# Reading a minibinder interface on rice Expansin-B17

Target, the expansin-like EG45 domain of rice Expansin-B17: GGACGYGSLVDVVPMKARVGSVSPVLFKDGEGCGACYKVKCLDHGICSRRAVTVIVTDECPGGLCAFGRTHFDLSGAAFSRMAVAGAGGHLRDRGQLSVVYRRTACKYGGK

Starting design, a 75-residue minibinder: QPLELRASDLAGVDWTEGEPRPLTVDGRDVTYTPELFDDDPDPFVIVTDEDGNRYIRDLADDPEVVGDATARFAQ

In silico complex, binder last:
Amino acid sequence: GGACGYGSLVDVVPMKARVGSVSPVLFKDGEGCGACYKVKCLDHGICSRRAVTVIVTDECPGGLCAFGRTHFDLSGAAFSRMAVAGAGGHLRDRGQLSVVYRRTACKYGGK
Amino acid sequence: QPLELRASDLAGVDWTEGEPRPLTVDGRDVTYTPELFDDDPDPFVIVTDEDGNRYIRDLADDPEVVGDATARFAQ
């Protein structure tokens, strides 16, 4: 699965559906594979204040990710955790969201 | 018209997560909003200027620690 080849790893952890494709500035030609980030949406009218932790499994090289931009394409599981209750469809309809992110330890392993 | 936000402009501000608060930088009236990642002791602030531009700072002011980005639903 994805440019990092992590299919079995992401299948066995509790956050297996919470994955992201990142722009080249974070992908770093594969060095970014397996990095975990907390991502928090800044639109507090439609987003919850909770961050989602995602693991990098793929690269997003074109489109919104091109030209040195910092960007996350988030799986539905990761994306939906950013919405306040009932707002998932509205959040998807906004298209591109402003977020803040931070590198973090990957927090999994059966707990 | 970019804001020149320095560490001294944030000296003494309240970093407790909460509502946007007023701040004056180089005679410009802007706001700052303290934010916190869940379970993370390291807060950051988002300064928003009068045009809606955002400037993110943490106590370390290290761009590899906290940064801004865009995100979307991957389809």
């Amino acid at each position: 699965g994805g440019a990092c080849g992590y299919g079995s790893l992401v299948d066995v952890v509790p956050m297996k559906a919470r994955v992201g494709s990142v722009s080249p500035v974070l992908f770093k030609d594969g060095e970014g594979c397996g990095a975990c980030y907390k991502v928090k949406c800044l639109d507090h009218g439609i987003c919850s204040r909770r961050a989602v932790t995602v693991i990098v499994t793929d690269e997003c090289p074109g489109g919104l990710c091109a030209f040195g931009r910092t960007h996350f394409d988030l799986s539905g599981a990761a994306f939906s955790r950013m919405a306040v209750a009932g707002a998932g469809g509205h959040l998807r309809d906004r298209g591109q969201l402003s977020v803040v992110y931070r590198r973090t330890a990957c927090k999994y392993g059966g707990k | 018209q970019p804001l020149e936000l320095r560490a001294s402009d944030l000296a003494g501000v309240d970093w407790t997560e909460g509502e946007p608060r007023p701040l004056t930088v180089d005679g410009r009236d802007v706001t700052y909003t303290p934010e916190l990642f869940d379970d993370d002791p390291d807060p950051f602030v988002i300064v928003t200027d009068e045009d809606g531009n955002r400037y993110i700072r943490d106590l370390a002011d290290d761009p590899e620690v906290v940064g801004d980005a865009t995100a979307r639903f991957a389809q």

The site is built mainly from strands. The binder's fifth strand hydrogen-bonds between two stretches of target backbone, Thr70 to Leu74 and Leu97 to Tyr101. Nearby, binder loops meet a basic patch formed by the target's Lys38, Lys40 and Arg102.

Every structure and effect here rests on computer modelling, not measurement. Each variant is made from, and compared with, the current lead, the best design so far.

## G67A

How does G67A change affinity for the target?

Prediction: It probably lowers it. Binder Gly67, in the fifth strand, pairs its backbone with target Tyr101. With just a methyl group added, the binder can no longer be placed reliably, so the cause stays unclear.

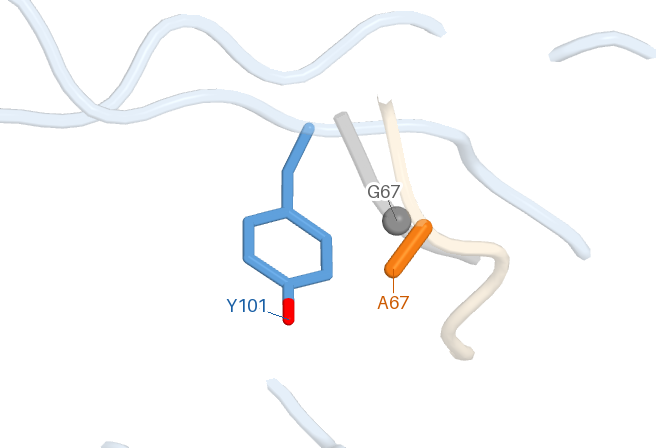
G67A beside target Tyr101, with the old side chain gray, the new one orange and target residues blue. Dashes in these pictures mark polar contacts in a single prediction; only those that persist from model to model count as bonds in the text.

## F37W

Is F37W bad news for binding?

Prediction: No, the news looks neutral. In this binder loop, either aromatic ring rests against target Lys38, Lys40, Ala51 and Val100 through Arg102. Tryptophan adds a backbone hydrogen bond to target Ala51, while salt bridges elsewhere come and go. Phe37 stays.

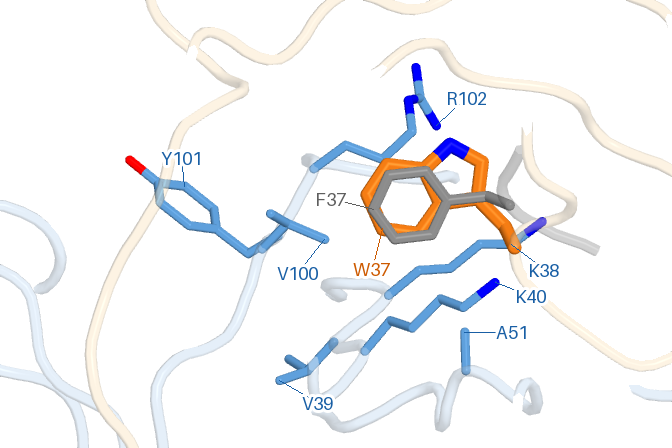
F37W among target Lys38, Lys40, Ala51 and Val100 through Arg102.

## G67W

Could G67W weaken the interaction?

Prediction: Yes, it likely does. Where glycine bonds to target Tyr101, tryptophan leaves no dependable model of the complex. Its bulk may disturb the strand pairing.

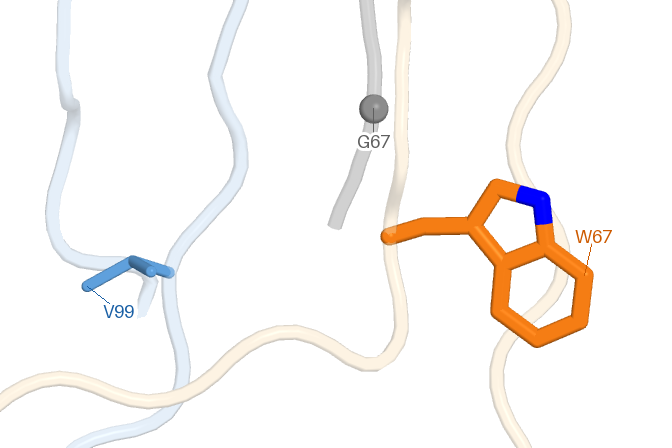
G67W near target Val99, with the old binder laid onto the new pose.

## D42R/F73A

Does D42R/F73A leave affinity as it is?

Prediction: No, affinity should increase. Binder loop residue 42 trades a salt bridge with target Arg102 for packing and a backbone hydrogen bond, despite the like charges. In the fifth strand, Ala73 retains target Phe79 but loses phenylalanine's contacts with Gly76 and Arg92. These contacts do not readily explain the gain. The pair becomes the current lead.

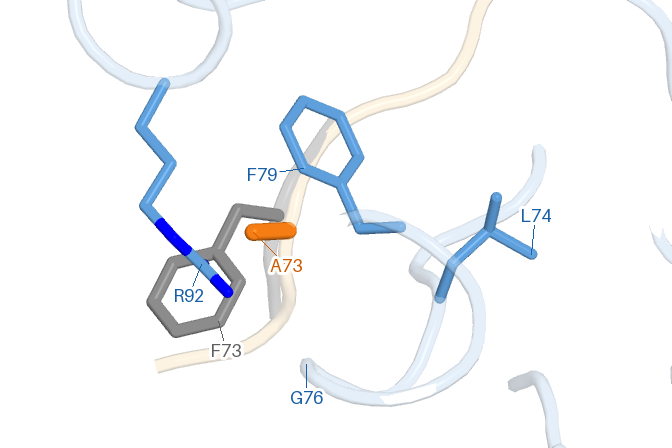
F73A with target Gly76, Phe79 and Arg92.

## L36R/E64D/D68L

What does L36R/E64D/D68L do to affinity?

Prediction: It probably raises it. In the binder's loops, residue 36 keeps its backbone bond to target Lys40, and residue 64 loses a faint contact with target Arg103. Fifth-strand Leu68 only grazes the target, as aspartate does, but removing a charge near target Val99 and Val100 may help. All three carry forward, their separate contributions unknown.

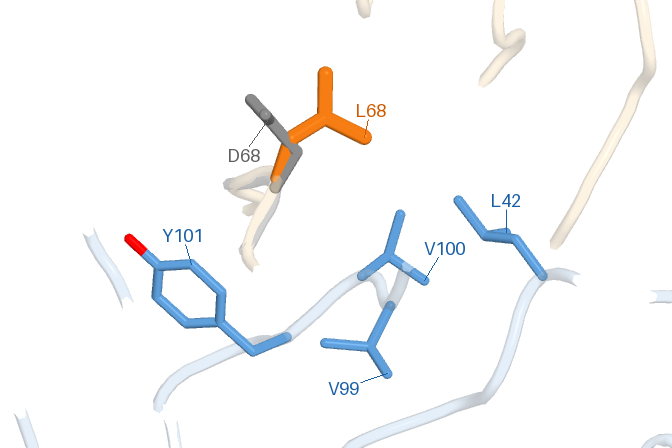
D68L near target Leu42, Val99, Val100 and Tyr101.

## E35V/G67L/A69Q

Does E35V/G67L/A69Q spell trouble for binding?

Prediction: Yes, modelled binding suffers badly. In the current lead, second-strand Glu35 engages target Lys40 and His44, while binder Gly67 and Ala69 pair with target Tyr101 and Val99. The variant has no trustworthy bound arrangement, and blame cannot be divided from this result.

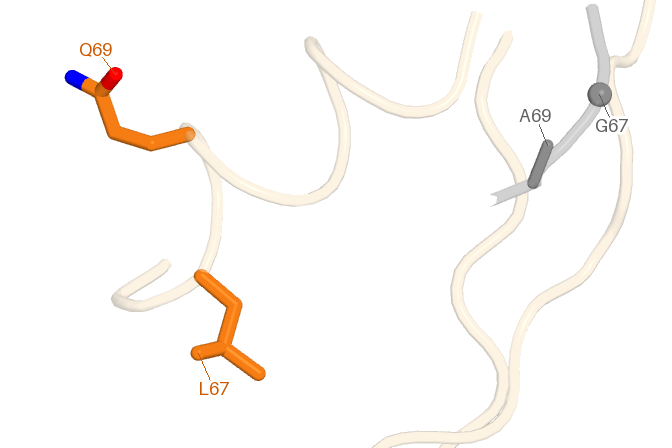
A69Q and G67L, with the old binder laid onto the new pose and no target residue close enough to draw.

## V65E/G67D

Could V65E/G67D loosen the interaction?

Prediction: Unlikely; it should stay similar. Binder loop residue 65 remains peripheral, while Asp67 preserves the backbone bond to target Tyr101 and adds packing there. Glycine is therefore replaceable, at least by aspartate alongside Glu65. Neither mutation is kept.

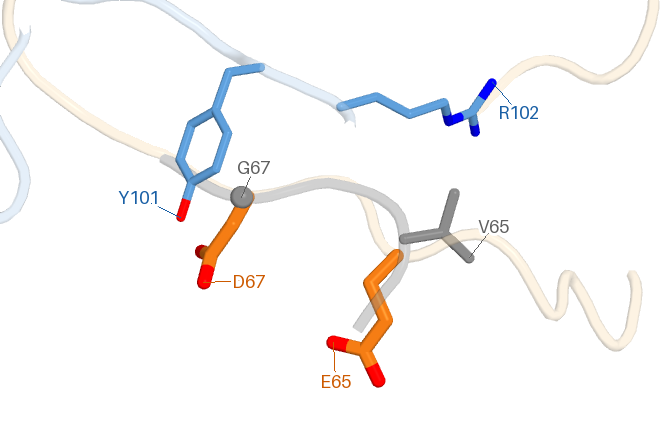
G67D and V65E beside target Tyr101 and Arg102.

## A69Q

Does A69Q alone leave affinity intact?

Prediction: No, computed affinity drops sharply. Binder Ala69 nestles against target Thr70, Phe72 and Tyr101. Glutamine loses the Phe72 contact, and the backbone bond between binder Thr70 and target Thr70 disappears. A long polar side chain seems to fit poorly in this largely aromatic niche.

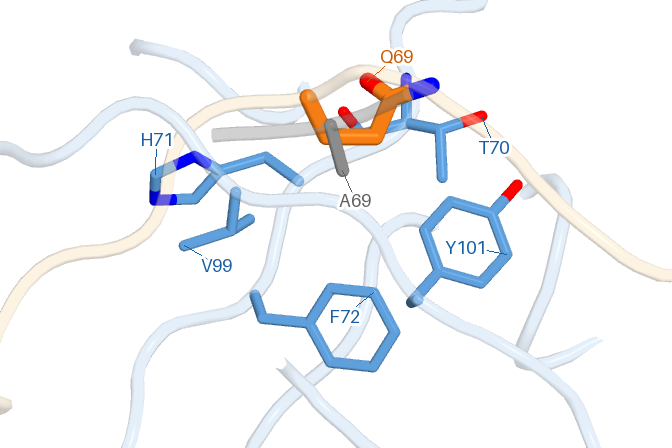
A69Q among target Thr70, Phe72, Val99 and Tyr101.

## V65P

How does V65P affect affinity?

Prediction: It probably raises it. Like valine, proline only brushes target Tyr101 and Arg102. However, binder Asp40 gains a salt bridge to target Lys38 and binder Asp58 one to target Arg102, although binder Asp39 loses its own. Proline restricts the backbone and may set the loop in a useful shape. It joins the current lead.

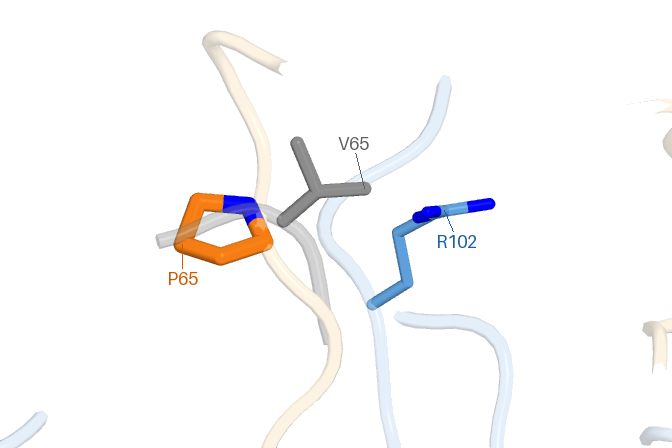
V65P near target Arg102.

## I56V/L68M/A73F

Is I56V/L68M/A73F bad for binding?

Prediction: No, it appears neutral. Binder Val56 and Met68 firm up marginal contacts with target Val100 and Leu42, respectively, and binder Phe73 reaches target Gly76 again. Binder Arg54 loses its hydrogen bond to target Ser98, perhaps offsetting the extra packing. The current lead stands.

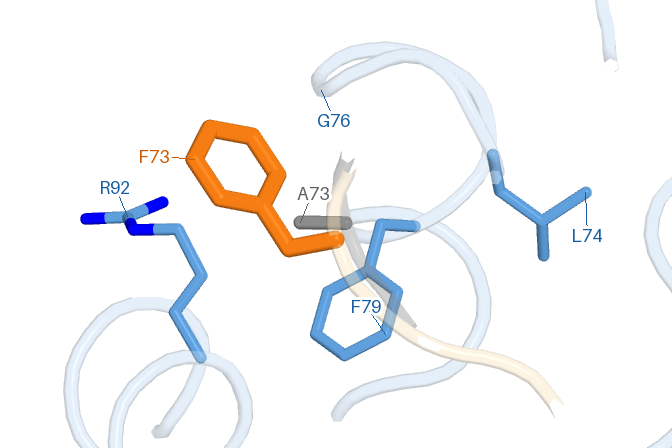
A73F with target Gly76, Phe79 and Arg92.

## I56V

Could I56V by itself weaken the interaction?

Prediction: Unlikely; it should strengthen it slightly. Both side chains, on the binder's fourth strand, hardly reach target Val100, so the contacts leave this small gain unexplained. Val56 carries forward.

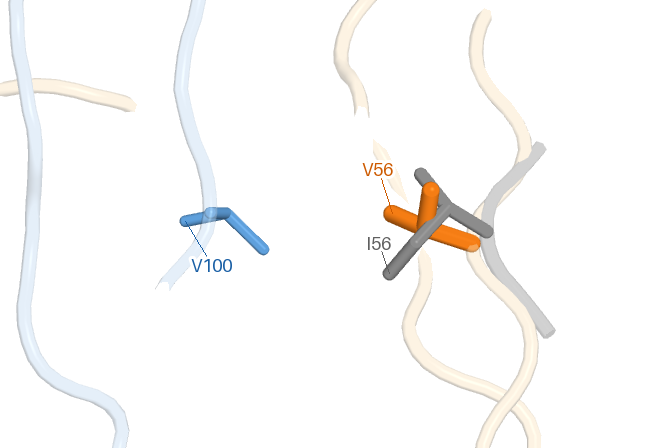
I56V beside target Val100.

## V66Y/T70Q

Does V66Y/T70Q preserve affinity?

Prediction: Not quite; expected affinity dips slightly. Binder loop residue 66 keeps target Arg102 but loses Val100. On the fifth strand, Gln70 retains the backbone pairing while swapping a side-chain hydrogen bond from target His71 to Ser98. Either change could carry the cost.

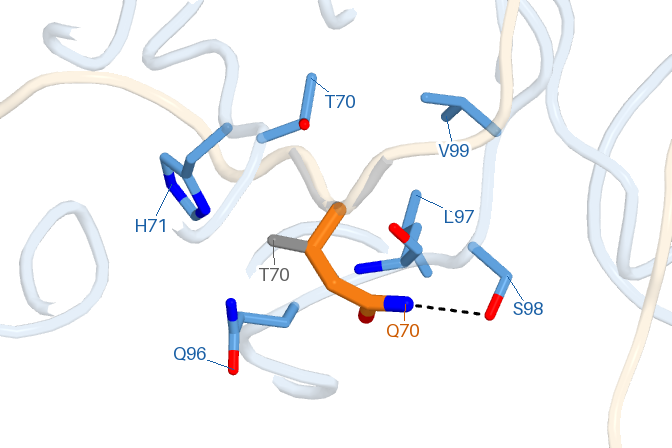
T70Q near target His71, Gln96 and Ser98.

## L68Y/A69V

How does L68Y/A69V change affinity?

Prediction: It probably lowers it. Binder Tyr68 gains packing against target Leu42, Ser98 and Val100, and binder Val69 keeps alanine's partners. Yet binder Thr70 loses its backbone bonds to target Thr70 and Phe72. The resemblance to A69Q suggests that enlarging residue 69 strains the pairing, though tyrosine may contribute.

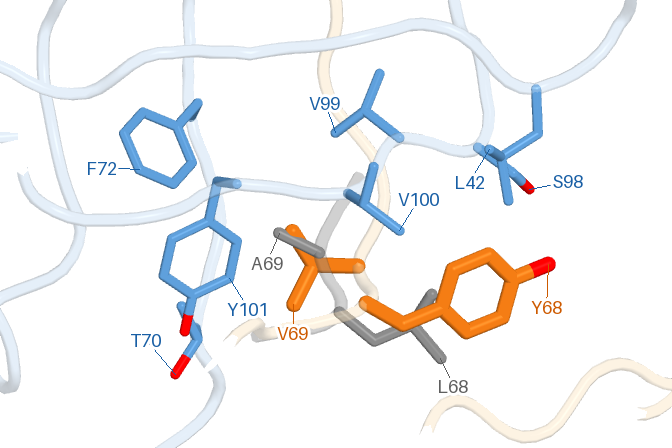
A69V and L68Y among target Leu42, Phe72, Val100 and Tyr101.

## R42I

Is R42I bad news for the interface?

Prediction: Yes, binding likely suffers. Binder Arg42 lies against target Arg102, whereas isoleucine finds no lasting contact. Binder Asp58 also loses its salt bridge to that target arginine. The long Arg42 side chain may help organize this patch.

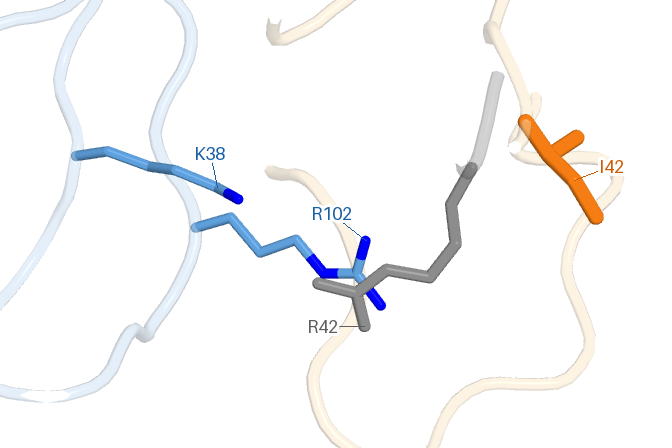
R42I near target Lys38 and Arg102.

## A73V

Might A73V weaken the interaction?

Prediction: Probably not; it should change little. Valine touches target Phe79 and Arg92 just as alanine does, suggesting some freedom of size at this end of the binder strand. Ala73 stays.

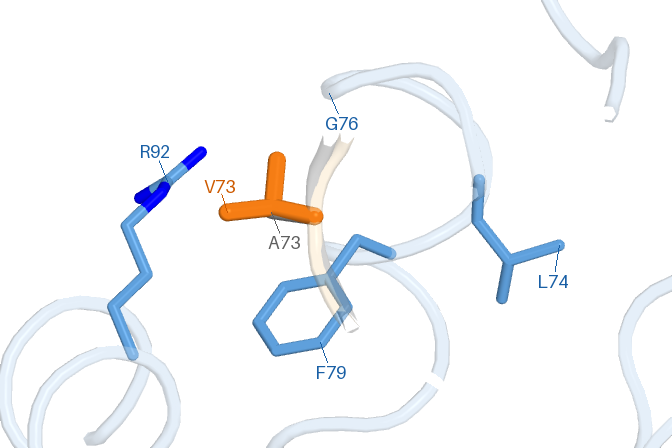
A73V beside target Phe79 and Arg92.

## R72N/A74G

Does R72N/A74G leave affinity intact?

Prediction: No, modelled affinity drops. Binder Arg72, in the fifth strand, contacts target Leu64 and forms a salt bridge with target Asp73. Short, neutral asparagine loses both, and glycine in the adjoining loop gives up alanine's packing against that aspartate. Backbone pairing survives, which points toward the lost side-chain contacts.

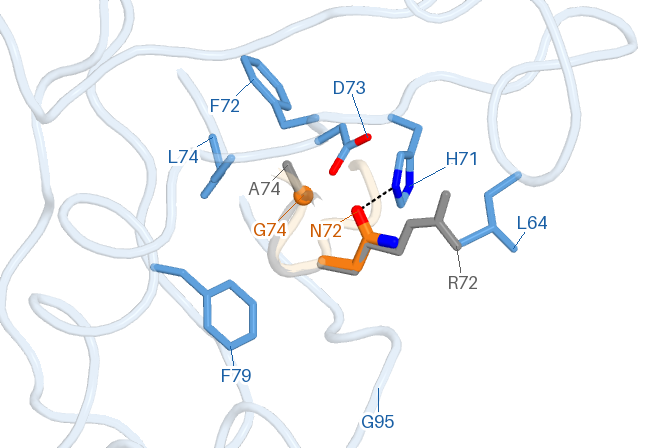
R72N and A74G with target Leu64, His71, Asp73 and Leu74.

## T70W/A74I

What does T70W/A74I do to affinity?

Prediction: It probably leaves it about the same. Binder Trp70 gives up hydrogen bonds to target His71 but spreads across His71 and Gln96 through Ser98. Binder Ile74 adds packing against target Leu74. Broader contact may compensate for the lost bonds. Neither mutation is retained.

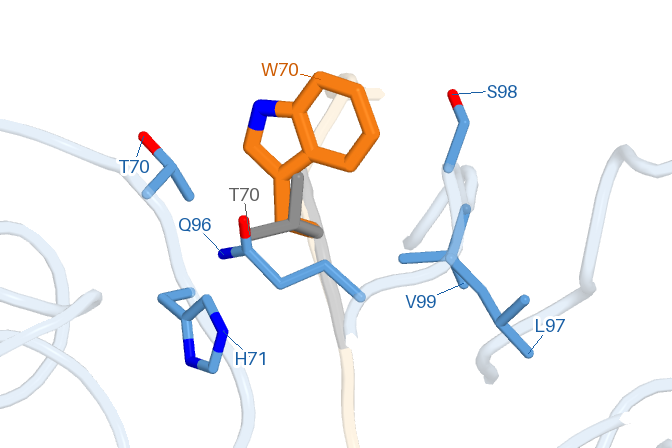
T70W with target His71, Gln96, Leu97 and Ser98.

## R72K

Is R72K a problem for binding?

Prediction: No, it should be neutral. Lysine reproduces arginine's salt bridge to target Asp73 and its packing with target Leu64 and His71. Length and positive charge appear sufficient. Arg72 remains in the current lead.

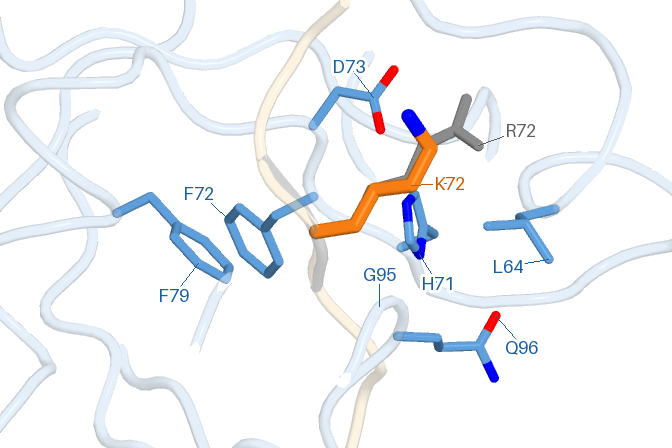
R72K beside target Leu64, His71 and Asp73.

## A71Y

Could A71Y weaken the interaction?

Prediction: Yes, it likely weakens it greatly. Binder Ala71 points from the fifth strand toward target Phe72, Leu74 and Val99. Tyrosine also reaches target Phe79, Met82 and Leu97, but binder Arg54, Asp64 and Arg72 each lose a contact. The large ring may overfill this hydrophobic pocket and shift the binder.

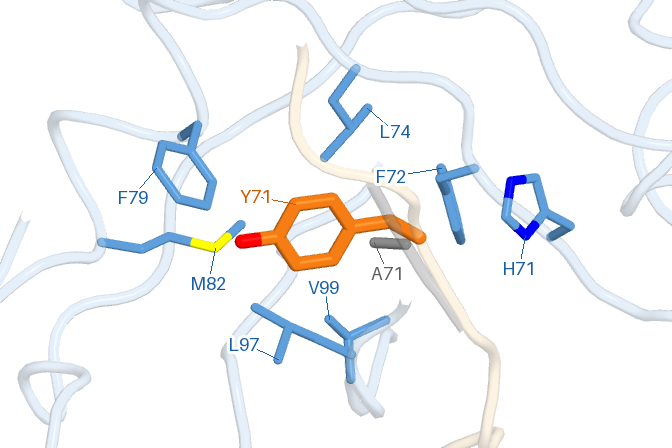
A71Y among target Phe72, Leu74, Phe79, Met82, Leu97 and Val99.

## What this target wants

The best design carries L36R/D42R/I56V/E64D/V65P/D68L/F73A. Its interface is modelled with confidence, and it is predicted to bind far better than the start.

Final sequence: QPLELRASDLAGVDWTEGEPRPLTVDGRDVTYTPERFDDDPRPFVIVTDEDGNRYVRDLADDPDPVGLATARAAQ

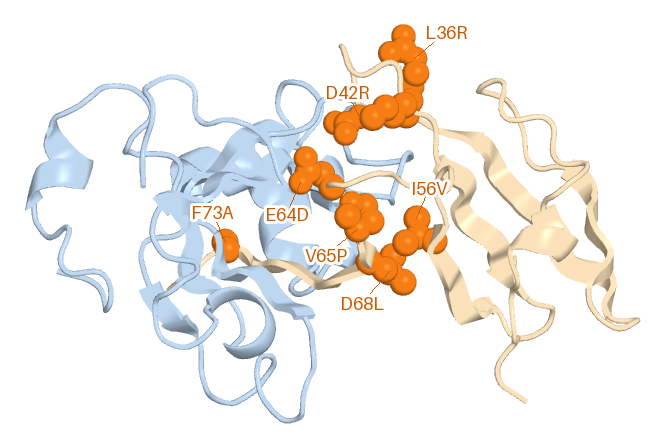
The final complex, with the target pale blue, the binder pale orange and side chains that differ from the start as orange spheres.

The predictions favor a binder whose residues 67 to 74 pair with target backbone on both sides. Alanine suits binder positions 69 and 71, which face hydrophobic target residues, and position 72 prefers a long positive side chain for target Asp73. Glycine is the safest choice at binder position 67, although aspartate is tolerated alongside Glu65. Positions 70, 73 and 74 allow more variety, with alanine enough at 73.

Around the target's basic patch, the predictions favor an aromatic residue at binder position 37, arginine over isoleucine at 42, proline at 65, and acidic partners for target Lys38, Lys40 and Arg102. Above all, they argue against enlarging binder residues 69 and 71 or disturbing the strand pairing, even when a larger side chain touches more of the target.